# A minibinder for a Corynebacterium phosphoribosyltransferase domain-containing protein

The starting design is a 70-residue minibinder that lays a helix and a strand against its target, a phosphoribosyltransferase domain-containing protein from Corynebacterium. All structures and outcomes here are model predictions, untested by experiment.

Target: MHDPRVAPVAVIPAPTRRASARQREGDVVARMAHEAVAVWPNARVFSVSWLDDRAPDSVGLNKHQRRLNVARHLRIDPVTVLAVRQYVRPEGSVVIIDDVCTTGATVGQLSLALRGQGVHVAAVLTLAGV

Starting binder: PSADEMYEKGSDAEEVYKEMKKFLEEAAESKNERLRGIGKILLKFLKLLIKHYGADVENKIVKLSFSPPQ

Predicted starting complex, target first:
Amino acid sequence: MHDPRVAPVAVIPAPTRRASARQREGDVVARMAHEAVAVWPNARVFSVSWLDDRAPDSVGLNKHQRRLNVARHLRIDPVTVLAVRQYVRPEGSVVIIDDVCTTGATVGQLSLALRGQGVHVAAVLTLAGV
Amino acid sequence: PSADEMYEKGSDAEEVYKEMKKFLEEAAESKNERLRGIGKILLKFLKLLIKHYGADVENKIVKLSFSPPQ
Repeated sequence: MHDPRVAPVAVIPAPTRRASARQREGDVVARMAHEAVAVWPNARVFSVSWLDDRAPDSVGLNKHQRRLNVARHLRIDPVTVLAVRQYVRPEGSVVIIDDVCTTGATVGQLSLALRGQGVHVAAVLTLAGV
Repeated sequence: PSADEMYEKGSDAEEVYKEMKKFLEEAAESKNERLRGIGKILLKFLKLLIKHYGADVENKIVKLSFSPPQ
């Protein structure tokens, strides 16, 4: 049950490829995010970003080159980011979640992009493969 | 301690998982409302990961970065 009197939490799922979301049973991380927000009376999911449908091949790239590659393909919806800022003002929190991230490049670039738009990210939770 | 610090000390993935889960359990019961909301949501997400991916989640590396607003 929604209750705007408690501190809001904006939950931002890490982006997926648009092609993958269409070819799979939907965006698993986003669906988990929607289940997770139900435990707090003032929480909402904001899918602010996506990765281009290009076939990125990061084999052979060092960590810095992988961050640049993700930055080139990460897309951010500024209208949705504005909605996040409005939703959590003045005392709310923003968290990023992802299920499996092999290098953390995607979550790292998302965090940097959000901070560059004045969004403080209070927590990031992922599973790492390595 | 953060997950990165534990891995630098040589902690294995199961130990890191247990410490991060314990941290989230404590946050979920915090008197600080902002921390409590974050903790409840992230603890639920961790449980959903276990449900979806199975017992292997406890052996994967959990990464949690926490930087609460001032």

The binder's helix 3 runs from target V6, A7 and W40, across a largely hydrophobic sheet surface, to target M32 and D99. Its strand 2 and the following loop pair with the target backbone between H120 and A128. Each step makes several changes to the reference, the best design so far. Residues belong to the binder unless marked as the target's.

## Step 1: E33T, G37L, L48I, L49I

All four sit in helix 3. E33 rests on target V6, A7 and W40 and hydrogen-bonds to the A7 backbone, while G37 grazes target V9 and W40. Both leucines touch target M32, with L49 also reaching target D99 and L127.

The variant is inferior by the score. T33 has no stable contact and I49 loses target D99, although L37 packs on target V9, W40 and N42. Threonine is probably too short to replace glutamate here.

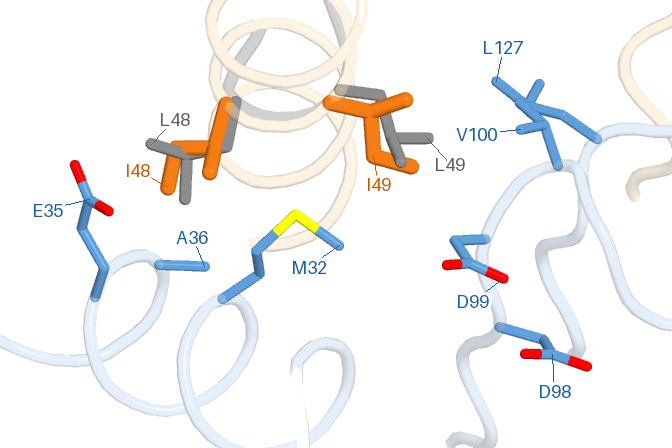
L49I and L48I near target M32, E35, D99 and L127, with old side chains gray, new ones orange and target residues blue. Here and below, any dashes link polar atoms that lie close in one sampled model; only those that persist from model to model count as bonds in the text.

## Step 2: N59D, K60W, S65E, P69Y

N59 in helix 4 has no stable contact, and loop residue K60 only brushes target L127 and A128. S65 in strand 2 pairs with target V124, and P69 in the following loop rests on target H120.

The predicted effect is positive, and this variant becomes the reference. D59 forms a backbone hydrogen bond with target V130, and W60 covers target V100 and L127 through G129. E65 adds packing on target V124, and the Y69 backbone bonds to target H120. Longer pairing and more buried hydrophobic surface could both contribute.

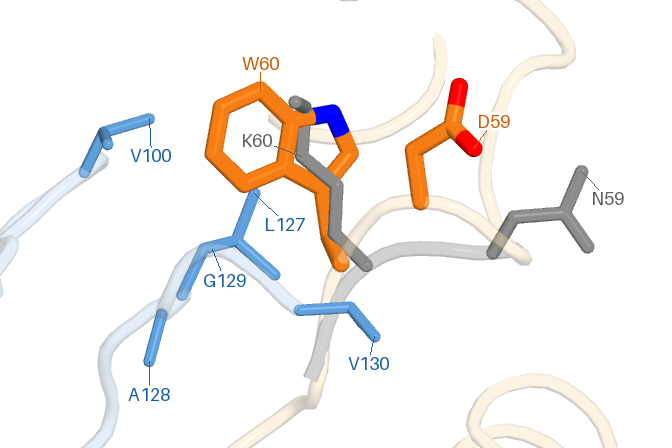
K60W and N59D beside target V100 and L127 through V130.

## Step 3: L24M, E33R, I61V, S67D

L24 in helix 2 grazes target L125, and E33 holds the target patch around A7. I61 pairs with target A128, while the S67 backbone bonds to target H120 and A122.

By the score, this design is inferior. The backbone bonds at 61 and 67 survive. R33 gains a salt bridge with target E91 and a bond to the target P4 backbone, but leaves target A7 and W40, apparently a poor trade.

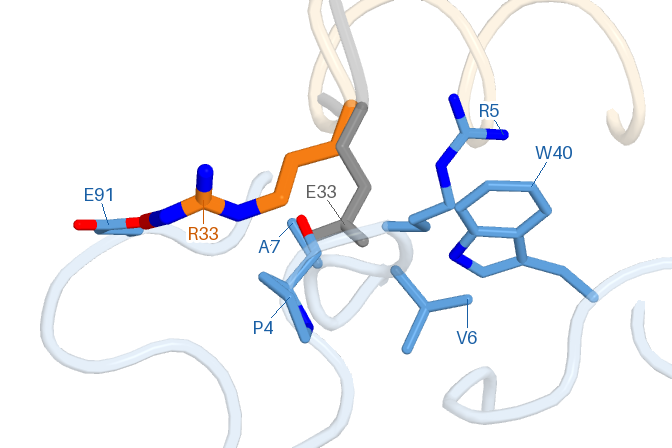
E33R among target P4 through A7, W40 and E91.

## Step 4: A13V, R36Y, F45S, E58Y

A13 in strand 1 has no stable contact, and E58 in helix 4 skims target V130. In helix 3, R36 leans on target W40, and F45 sits among target M32, I97, D98 and L125.

The predicted effect is negative. Y36 shifts to target V6, and S45 retains only target I97. Replacing a large ring with a small polar group likely leaves the central hydrophobic site underfilled.

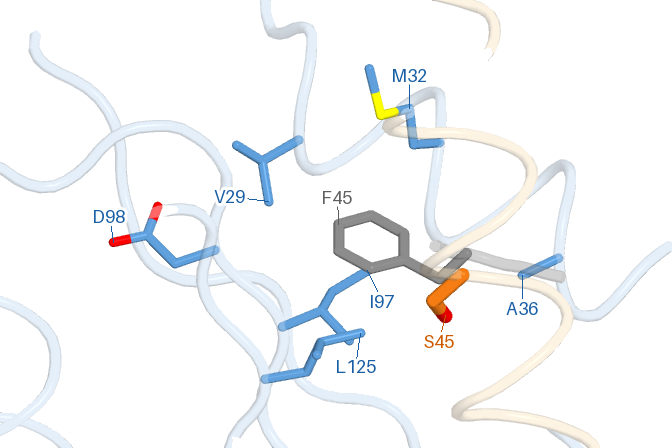
F45S with target M32, I97, D98 and L125.

## Step 5: L42Y, L49P, Y53H, L64T

L42 and L64 meet target L125 from helix and strand. L49 touches target M32, D99 and L127, and Y53 hydrogen-bonds to target D99 while packing on target V100 and L127.

This variant is far inferior by the score and has no reliable placement on the target. Proline may break helix 3, and the other changes bring polar groups to hydrophobic surfaces.

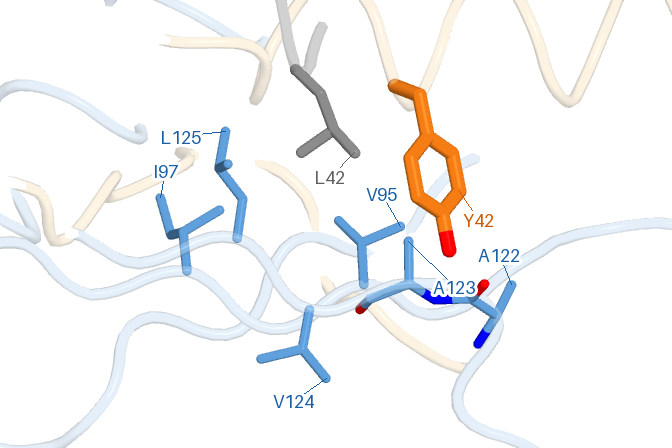
L42Y, overlaid on the earlier pose, near target V95, I97 and L125.

## Step 6: F45H, L64E

F45 fills the central site, and L64 shares its contact with target L125.

The predicted effect is strongly negative, and the binder's position becomes uncertain. Burying a polar ring and a carboxylate near target L125 would plausibly cost more in lost hydration than it returns.

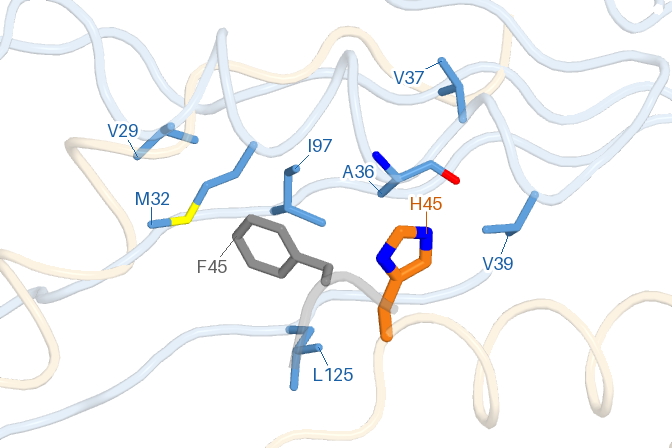
F45H, overlaid on the earlier pose, near target M32, I97 and L125.

## Step 7: G37I, K40I, D59V, P68Y

G37 lies close to target V9 and W40, and K40 packs on that tryptophan. D59 pairs with target V130, and loop residue P68 brushes target H120 and A122.

The score rates this design far inferior. Both isoleucines touch target W40 and Y68 meets target A122, but V59 loses the backbone bond, and E33 comes off target V6, A7 and W40. Bulk at 37 may push this end of the helix away.

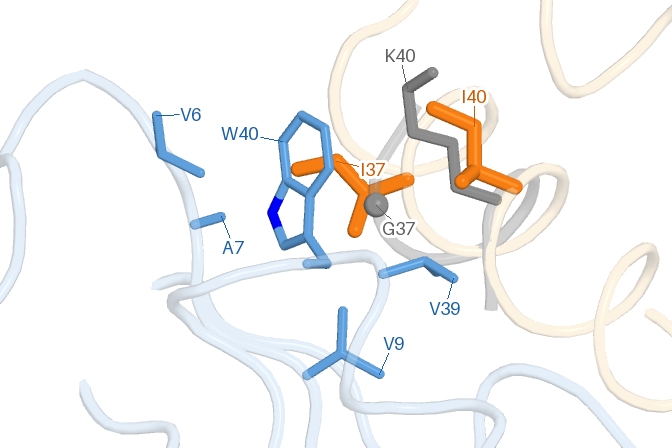
G37I and K40I near target V6, A7, V9 and W40.

## Step 8: Y53W, S67L

Y53, at the end of helix 3, hydrogen-bonds to target D99. S67 bonds through its backbone to target H120 and A122.

The predicted effect is negative. L67 keeps those bonds and adds packing on target V121. W53 still touches target V100 and L127 but loses target D99, suggesting that the tyrosine hydroxyl is worth more than a larger ring.

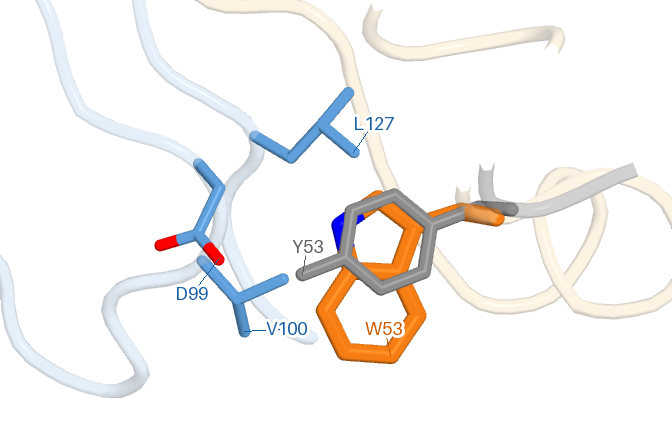
Y53W beside target D99, V100 and L127.

## Step 9: E15L, P68A

E15 in strand 1 makes no stable target contact, and P68 only grazes target H120 and A122.

The variant is superior by the score and takes over as the reference. Neither new side chain makes a substantial contact, so the gain has no direct explanation. Elsewhere, I61 adds a backbone bond with target G129 and V62 packs on target L125, while R34 loses its hold on target E91 and S93. The changes may help indirectly, by letting strand 2 settle.

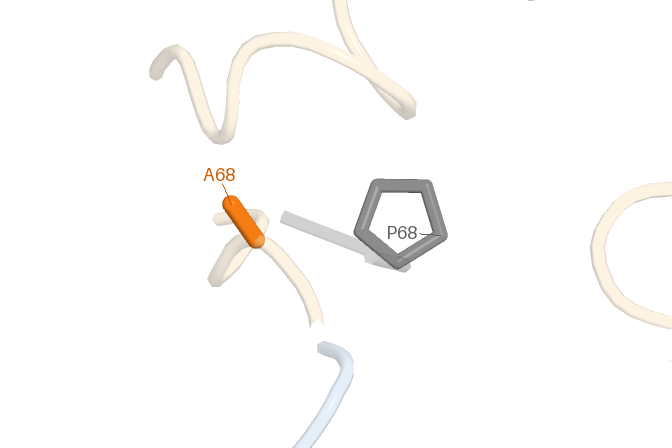
P68A, with the old binder overlaid on the new pose and no target residue near enough to draw.

## Step 10: R34E, S67A

R34 in helix 3 now only skims target A7 and E91 through S93. S67 hydrogen-bonds to target R115 and to the target backbone at H120, V121 and A122.

Here the predicted effect is strongly negative. Of those partners, A67 keeps only target A122. Losing the serine hydroxyl likely loosens the loop, and E34 may also be repelled by target E91.

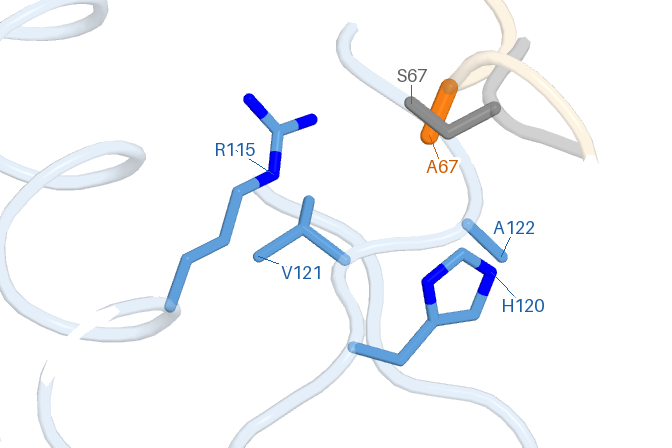
S67A beside target R115, H120, V121 and A122.

## Step 11: I38F, K40E, Y53W, E65L

Along helix 3, I38 packs on target S93 and V95, K40 on target W40, and Y53 bonds to target D99. E65 pairs with target V124.

The design is far inferior by the score, with no dependable pose. Crowding at 38 and the missing hydroxyl at 53 are possible causes, but the four changes cannot be separated.

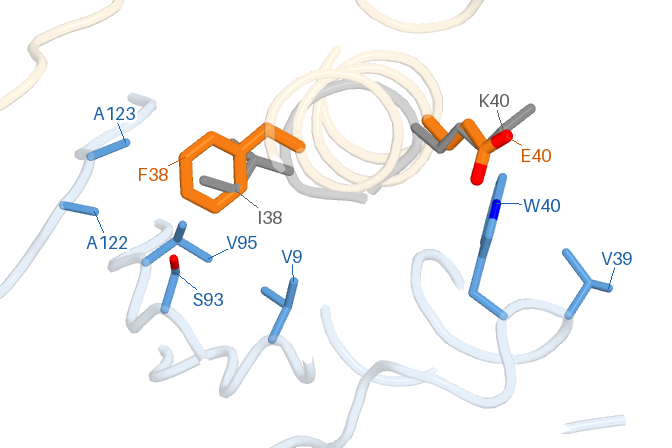
I38F and K40E near target V9, W40, S93 and V95.

## Step 12: I38L, L42F, V57I, I61N

I38 touches target S93 and V95, L42 touches target L125, and V57 in helix 4 touches target L127. I61 both pairs with and packs on target A128 and G129.

The predicted effect is neutral, so the reference stays. L38 shifts toward target V9, I57 holds target L127, and F42 spreads to target V95, I97 and A123. N61 loses its packing but keeps the backbone bonds, which seem to be this position's main contribution.

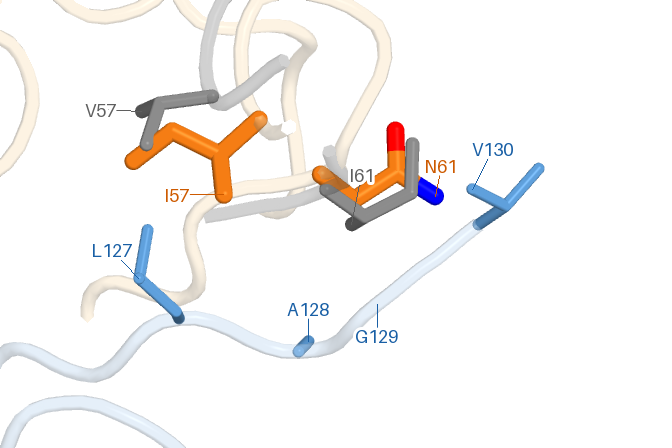
I61N and V57I along target L127 through V130.

## Step 13: G37D, L48P

G37 faces target V9 and W40, and L48 lies on target M32, E35 and A36.

By the score, the result is far inferior, and no trustworthy pose emerges. Proline probably disrupts the main contact helix, while aspartate puts a charge against a hydrophobic patch.

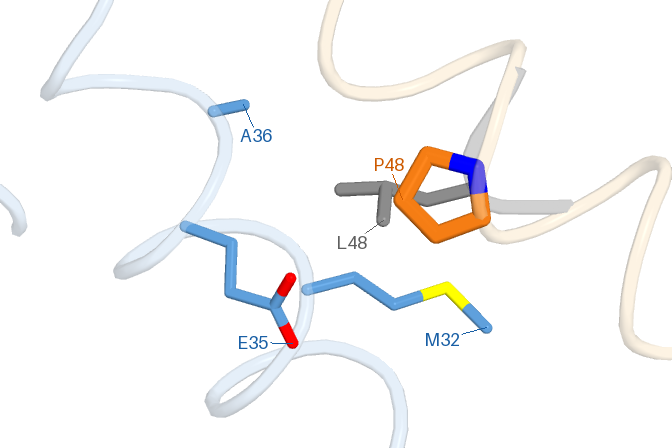
L48P, overlaid on the earlier pose, beside target M32, E35 and A36.

## Step 14: F45I, S67W

F45 occupies the site between target M32 and L125, and S67 ties the loop to target R115 and the nearby backbone.

The pair has a strongly negative predicted effect. I45 keeps target I97 and touches target V11 and A33, but leaves target M32, D98 and L125. W67 trades most of serine's hydrogen bonds for packing, and E33 slips from target A7 toward the like charge of target E91. The binder appears to sit differently.

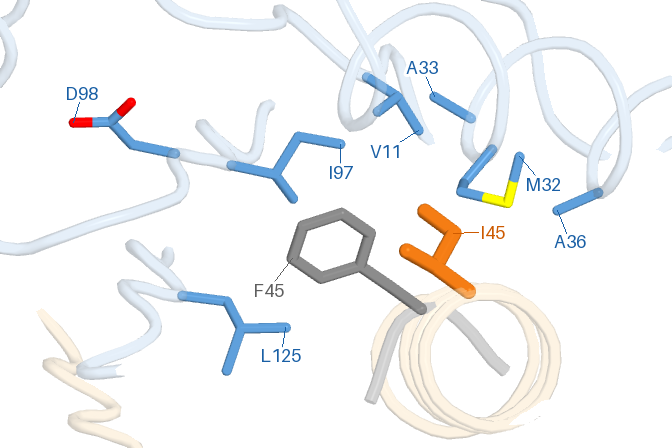
F45I among target V11, M32, A33, I97 and L125.

## Step 15: W60S, L64M

W60 covers target V100, L127, G129 and V130, and L64 packs on target L125.

The score is essentially unchanged, and the reference is kept. S60 touches only target L127, and M64 grazes target V124 and L125. The tryptophan thus looks dispensable in this design, despite its broad contact.

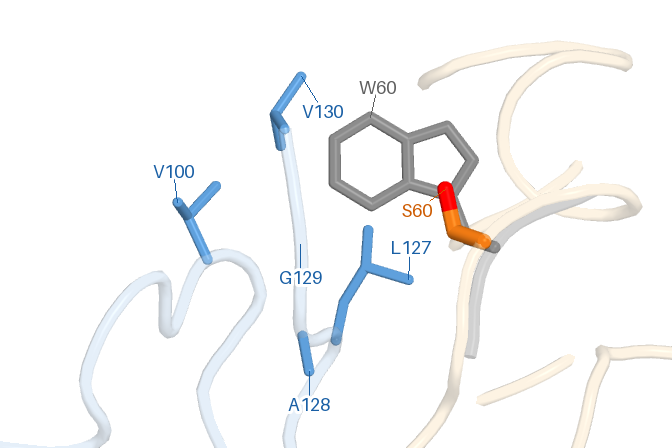
W60S beside target V100 and L127 through V130.

## Step 16: L42M, Y69I

L42 rests on target L125. Y69 packs on target H120 and A122 and hydrogen-bonds to the target G92 backbone.

This variant is far inferior by the score. M42 reaches more of the target sheet, including V95 and A123, whereas I69 merely brushes target A122. Since position 42 accommodates phenylalanine in step 12, losing the tyrosine is the likelier cause.

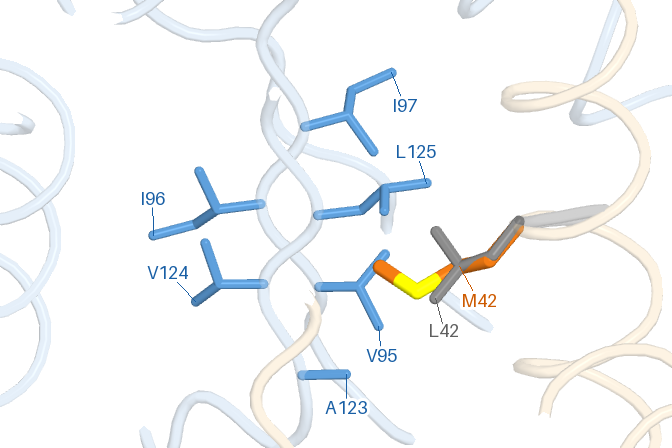
L42M against target V95, I97 and A123 through L125.

## Step 17: L48N, I61L

L48 packs on target M32, E35 and A36, and I61 pairs with target A128 and G129.

The predicted effect is negligible, leaving the reference in place. N48 keeps target M32 and hydrogen-bonds to target E35, which may offset the lost packing. L61 preserves the backbone bonds.

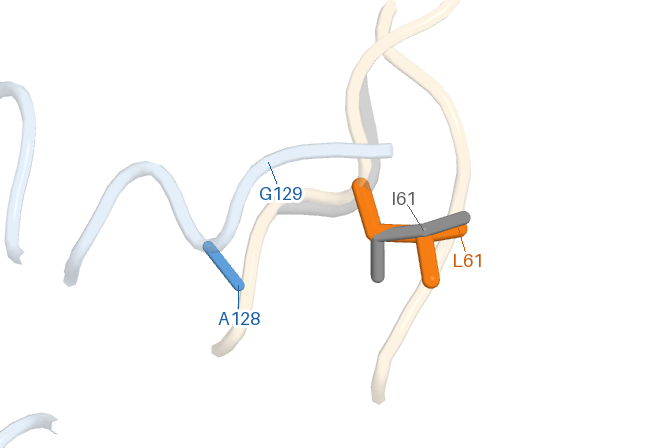
I61L beside target A128 and G129.

## Step 18: R36Y, W60G

R36 now only grazes target W40, while W60 lies over target V100, L127, G129 and V130.

The predicted effect is strongly negative. Y36 packs on target W40, but G60 has no stable contact, and I61, L64 and S67 all lose interactions. Because serine is tolerated at 60, glycine's flexibility may matter more than the missing ring. R36Y, also present in step 4, could share responsibility.

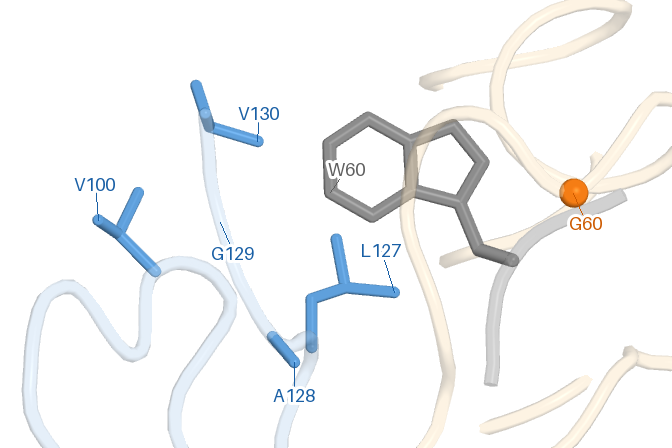
W60G beside target V100 and L127 through V130.

## The final design and what the target favors

The best design comes from step 9 and carries N59D, K60W, S65E, P69Y, E15L and P68A. It is far superior to the start by the score, with a confidently predicted interface.

Final binder: PSADEMYEKGSDAELVYKEMKKFLEEAAESKNERLRGIGKILLKFLKLLIKHYGADVEDWIVKLEFSAYQ

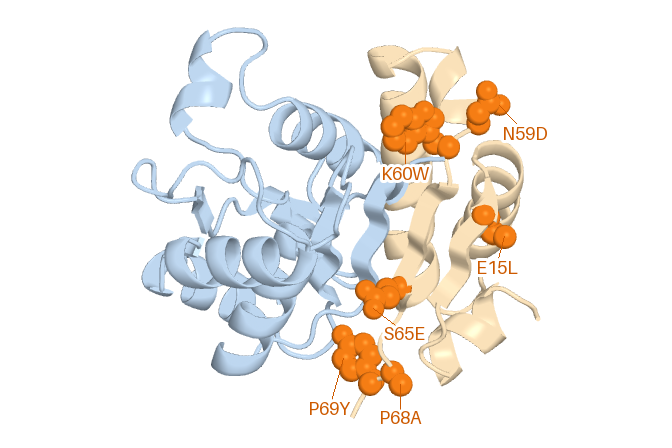
The final complex, with the target pale blue, the binder pale orange and side chains that differ from the start as orange spheres.

The predictions favor an intact helix with hydrophobic side chains at 38, 41, 42, 45 and 49, beside a strand paired with the target from A122 to G129. Phenylalanine suits the central site at 45, and 64 appears to need a nonpolar residue. Position 61 works mainly through its backbone, 48 accepts asparagine, and 60 accepts serine.

At the edges, the predictions favor specific hydrogen bonds: E33 to target A7, Y53 to target D99, S67 to target R115 and V121, and Y69 to target G92. They disfavor proline in helix 3, polar groups at 45 and 64, bulk or charge at 37, and possibly glycine at 60. Every step combines changes, so these preferences are inferences, firmest at 33, 45, 53 and 67, where different replacements repeatedly accompany an inferior score.